Target, an SCP2 domain-containing protein from Halobacteria: MSSFPSEEWVESAATALAADEQFARASRAFSTTIRFDFGETACAFGVDEGELTVYDDPELVSWAFALRAPETVWQQMLSETPPAPYHDLLGAWLRGDLVLEGDLKTAIQHLRALKRTLEVFREVDDE

Starting minibinder: SGAVVAEVRGDVAVQKSTIKILIKKGFLSKQEAIDIVDSYVVQLDSDKKELKKELGDKKEAEQVEKDFNGFMKSLKDHVNN

In silico complex, binder last:
Amino acid sequence: MSSFPSEEWVESAATALAADEQFARASRAFSTTIRFDFGETACAFGVDEGELTVYDDPELVSWAFALRAPETVWQQMLSETPPAPYHDLLGAWLRGDLVLEGDLKTAIQHLRALKRTLEVFREVDDE
Amino acid sequence: SGAVVAEVRGDVAVQKSTIKILIKKGFLSKQEAIDIVDSYVVQLDSDKKELKKELGDKKEAEQVEKDFNGFMKSLKDHVNN
């Protein structure tokens, strides 16, 4: 019933990420706030020593960096077999299809956590 | 522990390649790359310690130490030369 990028899908994705031990391990030294902008919907997460906080209103959140793309770009990146430019965040960003706003250094410092985030989002059931 | 080490080896390779590309394209300075690596080395040292705590076998813990110290050195060498 939840489909990307519905608010219900976002809640499922955040829950899956909050429960993911590999993400927690990859983000243990990661203390920041991230916005994901999917077009019509968005979410914002606080990450503090591997613990995830999901903010109720992403428009009221001061984020360190944001990942923004149209829904169609996200659909390709989140597919089970993404096209080569969209199988990771760097490829989509360098093409100009994904926009990285804010603190580039922080984003790259924690690339493990971002890579795992994408993998978790792909596994969220889009029934 | 072998699966975690293999995962980290791959993550280190991706990190090194990404930094190289971003320097070449002018998105990162050499100093910014050093700062990123220094932060990542701290993460890897923490991962090393946590993984060793989960291991009861002395030889396995020694191998984890060697592998992670190699990853950290590889990252430092990458940005300093």

The structures here are computed, so every effect on binding is a prediction rather than a measurement.

## Step 1

The binder receives p.Glu7Arg, p.Asp35Glu and p.Glu50His. Beforehand, Glu7 hydrogen-bonds to target Gln22, Asp35 pairs with target Lys105, and Glu50 rests against target Arg28.

With these edits, the binder ends up with better predicted binding and becomes the working design. Those contacts all persist, and Arg7 adds a salt bridge to target Glu119, though near the target's positive Lys115 and Arg116. No single edit can take the credit.

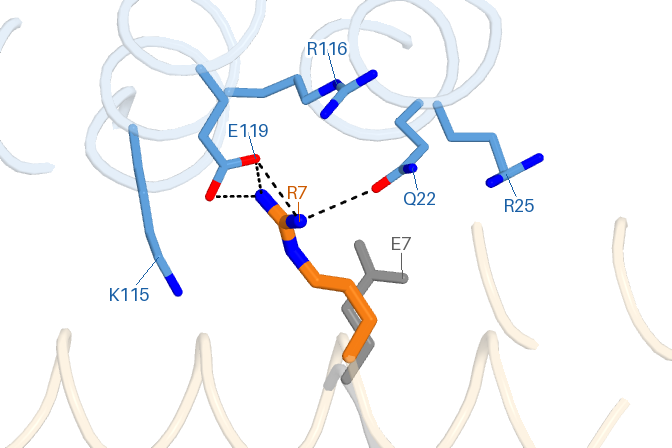
Close-up of p.Glu7Arg, with the old side chain gray, the new one orange, and target Gln22, Arg25, Lys115, Arg116 and Glu119 blue. Dashes in these pictures mark polar contacts in a single prediction; only those that persist from model to model count as bonds in the text.

## Step 2

This step combines p.Arg7Gln, p.Gln15Asn and p.Asp47Ile. Arg7 contacts target Gln22 and Glu119, Gln15 hydrogen-bonds to the target backbone at Ile108, and Asp47 bridges target Arg28 and Arg112.

Carrying these edits, the binder is expected to attach far less firmly. It has no reliable placement, perhaps because isoleucine cannot replace the Asp47 salt bridges, though all three edits may contribute.

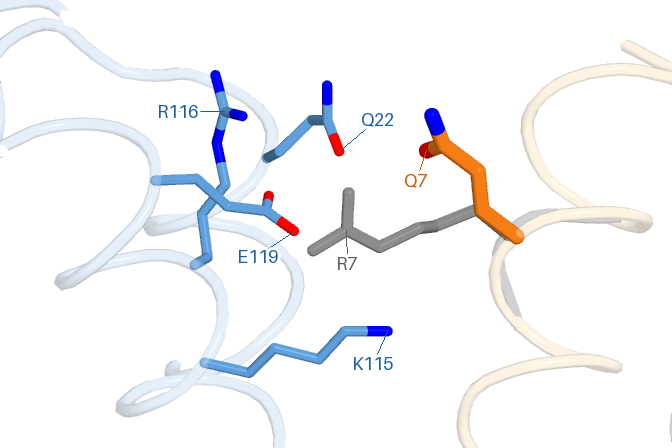
p.Arg7Gln, overlaid on the earlier pose, with target Gln22, Lys115, Arg116 and Glu119.

## Step 3

The edits are p.Gln15Phe, p.Ile36Leu and p.Gln43Tyr. Gln15 contacts target Ile108 and Leu111; Ile36 meets target Lys105, Ile108 and Gln109; Gln43 lies against target Ala29 and Phe30.

Here the combination lowers predicted binding and is dropped. The new side chains keep these neighbors, but Phe15 lacks the backbone hydrogen bond, and binder Leu28 leaves target Leu104. Either loss could matter.

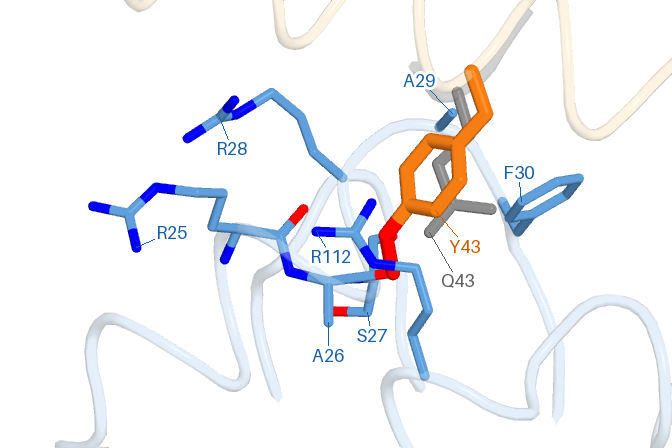
p.Gln43Tyr with target Arg25 through Phe30 and Arg112.

## Step 4

In the binder's first helix, p.Arg7Glu reverses a charge that pairs with target Glu119 and sits near target Lys115 and Arg116.

Predicted consequence of the edit: roughly preserved binding, so Arg7 stays. Glu7 touches target Gln22 and pairs with target Arg25, apparently a near-even trade of salt bridges in this design.

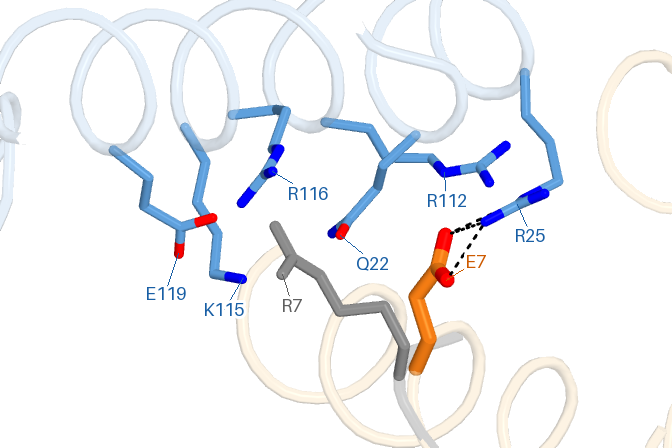
p.Arg7Glu with target Gln22, Arg25, Lys115, Arg116 and Glu119.

## Step 5

In the binder's second helix, p.Asp47Asn puts an amide in place of the carboxylate bridging target Arg28 and Arg112.

Summary for this edit: a large predicted setback, with no dependable pose. Asparagine is nearly the same size as aspartate, which suggests that the two arginines need the negative charge itself.

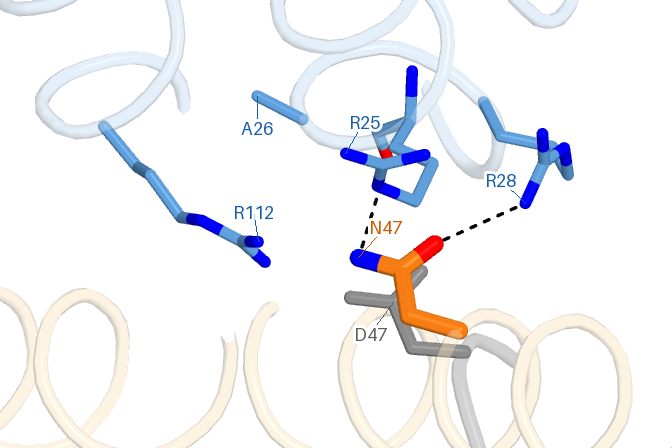
p.Asp47Asn with target Arg25, Ala26, Arg28 and Arg112.

## Step 6

The edit p.Leu44Lys changes a second-helix leucine that only grazes target Arg112.

As for this lysine, the binder ends up binding far worse in the prediction, and Leu44 stays. The pose is uncertain, but repulsion between the added positive charge and target Arg112 is a plausible cause.

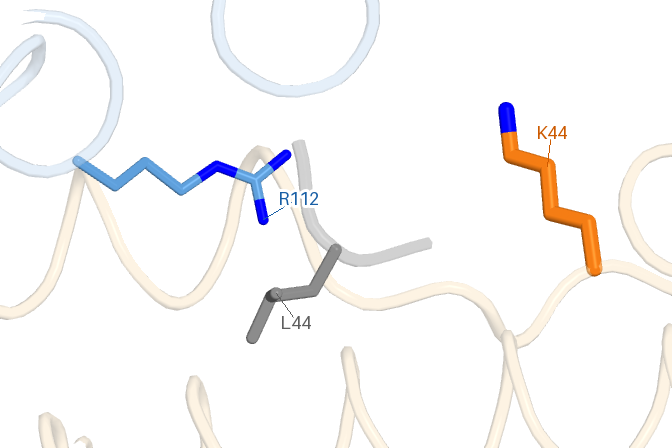
p.Leu44Lys, overlaid on the earlier pose, with target Arg112.

## Step 7

In the first helix, p.Asp11Ser replaces an aspartate that lies against target Arg112 and pairs with target Lys115.

Carrying serine, the binder is predicted to hold the target much less firmly. No trustworthy pose emerges. A short, neutral hydroxyl probably cannot stand in for a carboxylate beside these basic residues.

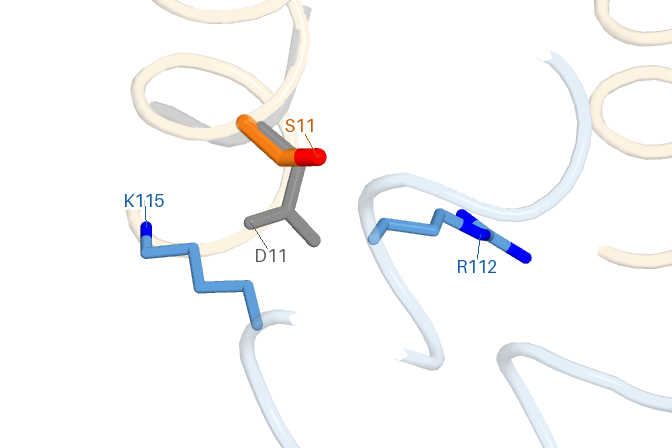
p.Asp11Ser, overlaid on the earlier pose, with target Arg112 and Lys115.

## Step 8

The edit p.Tyr40Trp enlarges a second-helix aromatic residue that rests on target Arg112.

Here tryptophan raises predicted binding and joins the working design. Trp40 sits against target Ile108, Gln109 and Leu111, with hydrogen bonding to the backbone of the first two. Binder Gln15 gives up target Ile108 and Leu111 for Arg112, and binder Gln43 gains a hydrogen bond to the target backbone at Ala26. The indole likely suits this patch by offering both a broad nonpolar face and an NH donor.

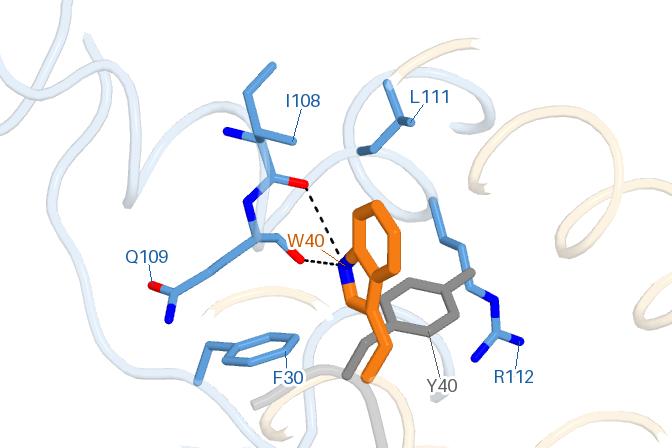
p.Tyr40Trp with target Phe30, Ile108, Gln109, Leu111 and Arg112.

## Step 9

Next, p.Asp11Thr replaces the aspartate that now forms salt bridges with both target Arg112 and Lys115.

Consequence of the edit: greatly weakened binding in the model. Thr11 makes no lasting target contact, and binder Arg7 loses its hydrogen bond to target Gln22. As with serine, the missing salt bridges are the likely cause.

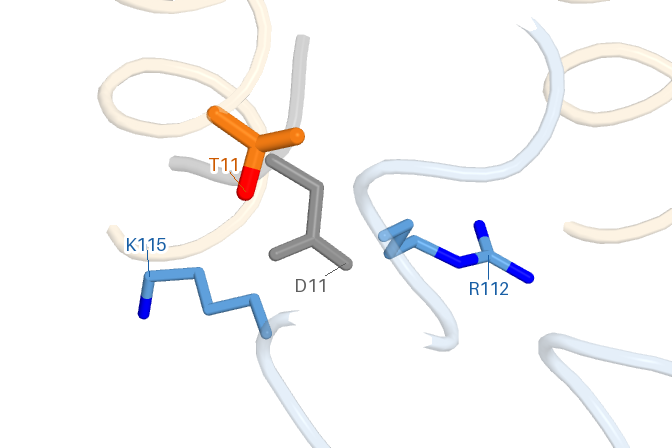
p.Asp11Thr with target Arg112 and Lys115.

## Step 10

This step joins p.Asp11Asn, p.Phe27Ala and p.Ile36Val. Asp11 bridges target Arg112 and Lys115, Phe27 in the binder's loop meets target Trp93, and Ile36 touches target Lys105, Ile108 and Gln109.

Summary for the trio: a major setback in predicted binding. Asn11 only hydrogen-bonds to target Lys115, Ala27 hardly reaches target Trp93, and Val36 keeps its neighbors. Lost charge and reduced aromatic packing may both contribute.

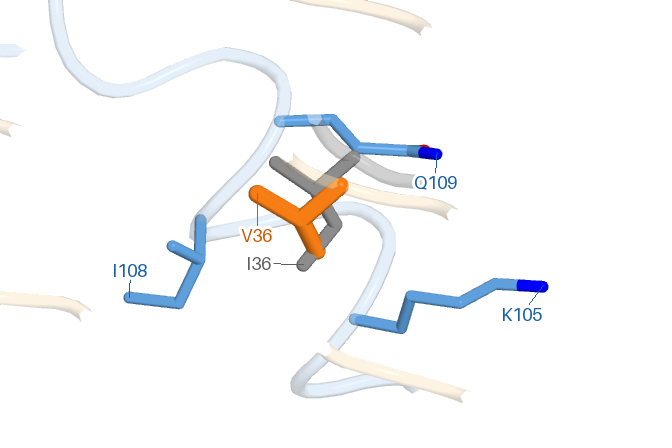
p.Ile36Val with target Lys105, Ile108 and Gln109.

## Step 11

The edit p.Ile23Thr alters a first-helix residue with no consistent target contact.

As for threonine here, the binder is predicted to bind about as well as before, and Ile23 stays. Thr23 also remains off the interface, which probably explains the tolerance, although binder Gln43 loses its packing against target Arg112.

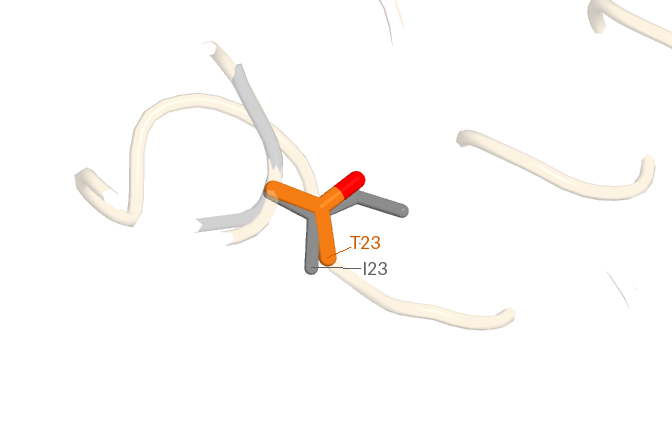
p.Ile23Thr, with no target residue near enough to draw.

## Step 12

The edits are p.Asp11Gly, p.Ile36Val and p.Asp47Ile. Between them, the aspartates pair with target Arg28, Arg112 and Lys115, while Ile36 touches the patch around target Ile108.

Carrying all three, the binder is expected to attach far more loosely. It cannot be placed reliably, but the result fits the cost of neutralizing either aspartate alone.

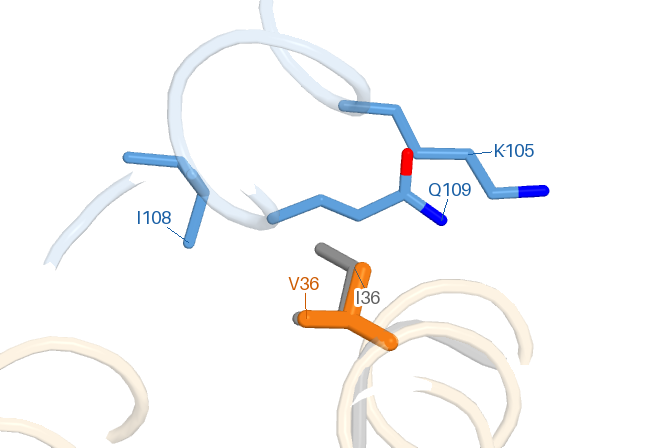
p.Ile36Val, overlaid on the earlier pose, with target Lys105, Ile108 and Gln109.

## Step 13

The edit p.Arg7Glu is now made alongside Trp40. Arg7 still contacts target Gln22 and Glu119, close to target Lys115 and Arg116.

Here the edit raises predicted binding, returning the starting glutamate to the working design. Glu7 touches target Gln22 and pairs with target Arg25, which binder Asp47 now also meets. Relief of charge repulsion may help, but Glu7 makes the same contacts in step 4 without a clear gain, so these alone do not explain the difference.

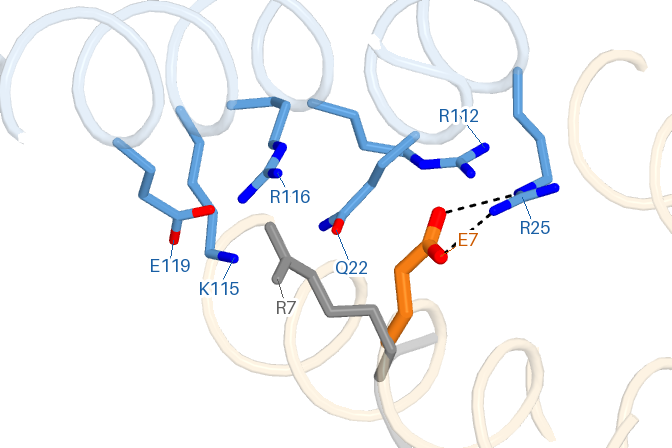
p.Arg7Glu among target Gln22, Arg25, Lys115, Arg116 and Glu119.

## Step 14

This step combines p.Glu7Leu, p.Ile21Tyr and p.Asp47Ser. Glu7 pairs with target Arg25, Ile21 brushes target Leu90 and Leu94, and Asp47 bridges target Arg28 and Arg112.

Predicted consequence of the set: sharply weakened binding, with no credible pose. Removing two acids that face arginines is a likely cause, and the tyrosine's effect cannot be separated out.

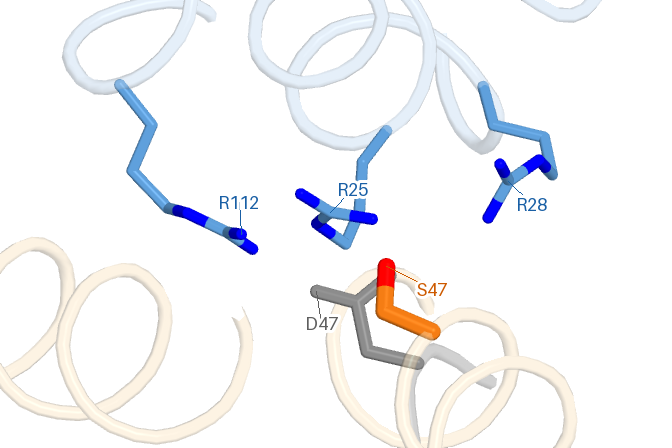
p.Asp47Ser, overlaid on the earlier pose, with target Arg25, Arg28 and Arg112.

## Step 15

The edit p.Glu35Asp shortens the second-helix acid paired with target Lys105.

Summary for this edit: an essentially neutral change in predicted binding, so Glu35 stays. Asp35 scarcely reaches the lysine, suggesting that this salt bridge adds little.

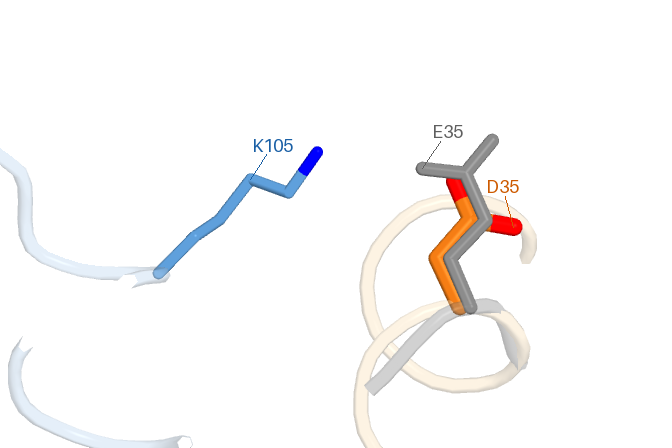
p.Glu35Asp with target Lys105.

## Step 16

In the first helix, p.Gln15Leu puts a nonpolar side chain where glutamine rests against target Arg112.

With leucine, the binder ends up with worse predicted binding, and Gln15 stays. Leu15 only skims target Ile108, the pose shifts, and binder Val4 and Glu7 leave target Arg25. Glutamine's longer, polar side chain may help seat this helix.

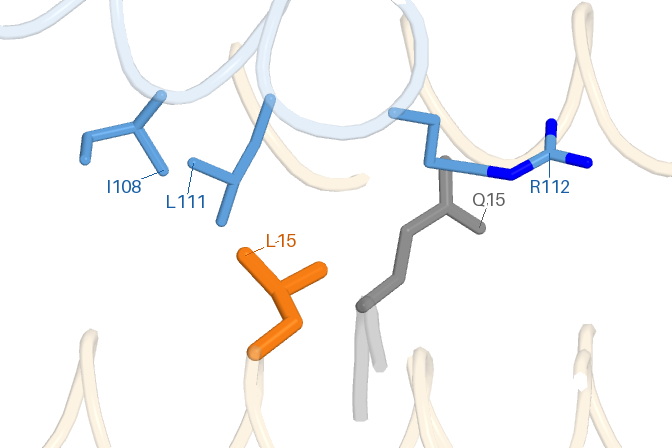
p.Gln15Leu with target Ile108, Leu111 and Arg112.

## Step 17

The edit p.Leu44Arg replaces the leucine in glancing contact with target Arg112.

Carrying arginine, the binder is predicted to attach less firmly. Arg44 brings its positive charge close to target Arg112, and binder Gln43 loses hydrogen bonds to that residue and target Ala26 while gaining one to target Gln109. Repulsion would fit both this loss and the larger one with lysine.

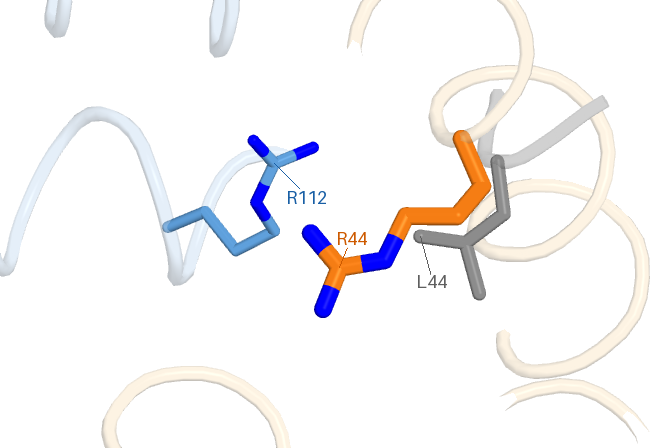
p.Leu44Arg with target Arg112.

## Step 18

The edit p.Leu22Asn changes a first-helix leucine nestled against target Trp93 and Ile108.

Here asparagine greatly lowers predicted binding and is not kept. Asn22 retains target Trp93 but not Ile108, and binder Thr18 loses target Leu90. A polar amide is probably a poor match for this hydrophobic surface, where it would shed water with little in return.

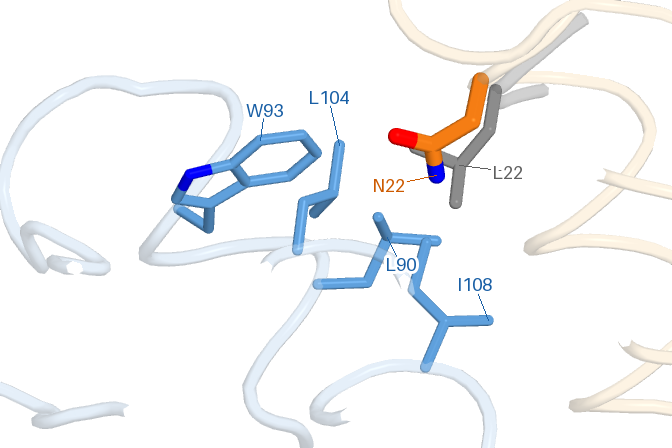
p.Leu22Asn with target Leu90, Trp93, Leu104 and Ile108.

## Step 19

The edit p.Asp11Glu adds a methylene to the acid bridging target Arg112 and Lys115.

Consequence of the edit: much weaker predicted binding, so Asp11 stays. Glu11 pairs only with target Arg112, and binder Val4, Glu7 and Val14 lose their packing against target Arg25, Gln22 and Lys115, respectively. Length appears to matter here as well as charge.

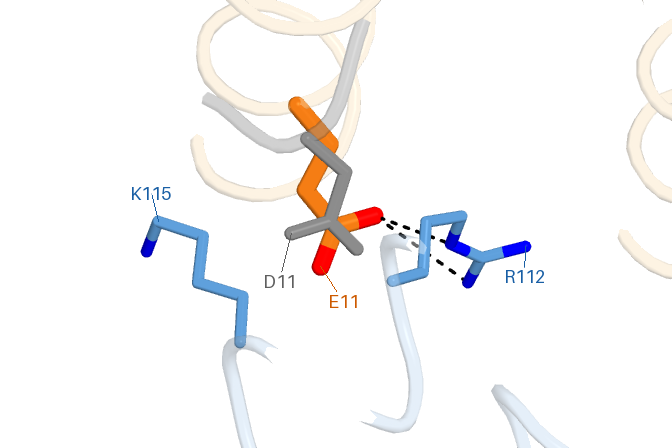
p.Asp11Glu beside target Arg112 and Lys115.

## Design and interface

The best design comes from step 13 and is predicted to bind far better than the start. It carries p.Asp35Glu, p.Tyr40Trp and p.Glu50His, with position 7 back at glutamate.

Its sequence: SGAVVAEVRGDVAVQKSTIKILIKKGFLSKQEAIEIVDSWVVQLDSDKKHLKKELGDKKEAEQVEKDFNGFMKSLKDHVNN

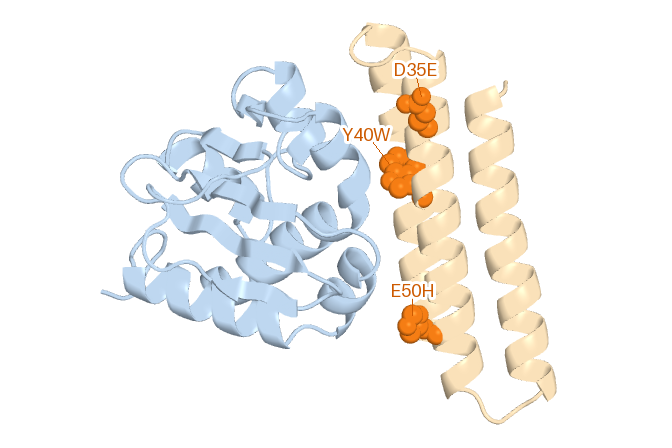
The whole final complex, with the target pale blue, the binder pale orange, and side chains that differ from the start as orange spheres.

The predictions favor a binder that sets acids against the target's basic patch. Binder Asp11 bridges target Arg112 and Lys115, and serine, threonine and even glutamate are poor substitutes. Binder Asp47 bridges target Arg28 and Arg112 and appears to need its charge. Glutamate at binder position 7 matches or beats arginine, while either acid serves at position 35.

Against the target's nonpolar surface, the predictions favor hydrophobic Leu22 on target Trp93 and Ile108, and tryptophan over tyrosine at binder position 40, where it covers target Ile108 and Leu111 and hydrogen-bonds to the backbone. Binder Phe27, Ile36, Gln43 and His50 also line the interface, but they change only in combinations, so their individual needs remain open.

For predicted binding, the binder changes to avoid are neutralizing Asp11 or Asp47, lengthening Asp11, making position 22 polar, swapping Gln15 for a hydrophobic residue, and placing a positive charge at position 44 beside target Arg112.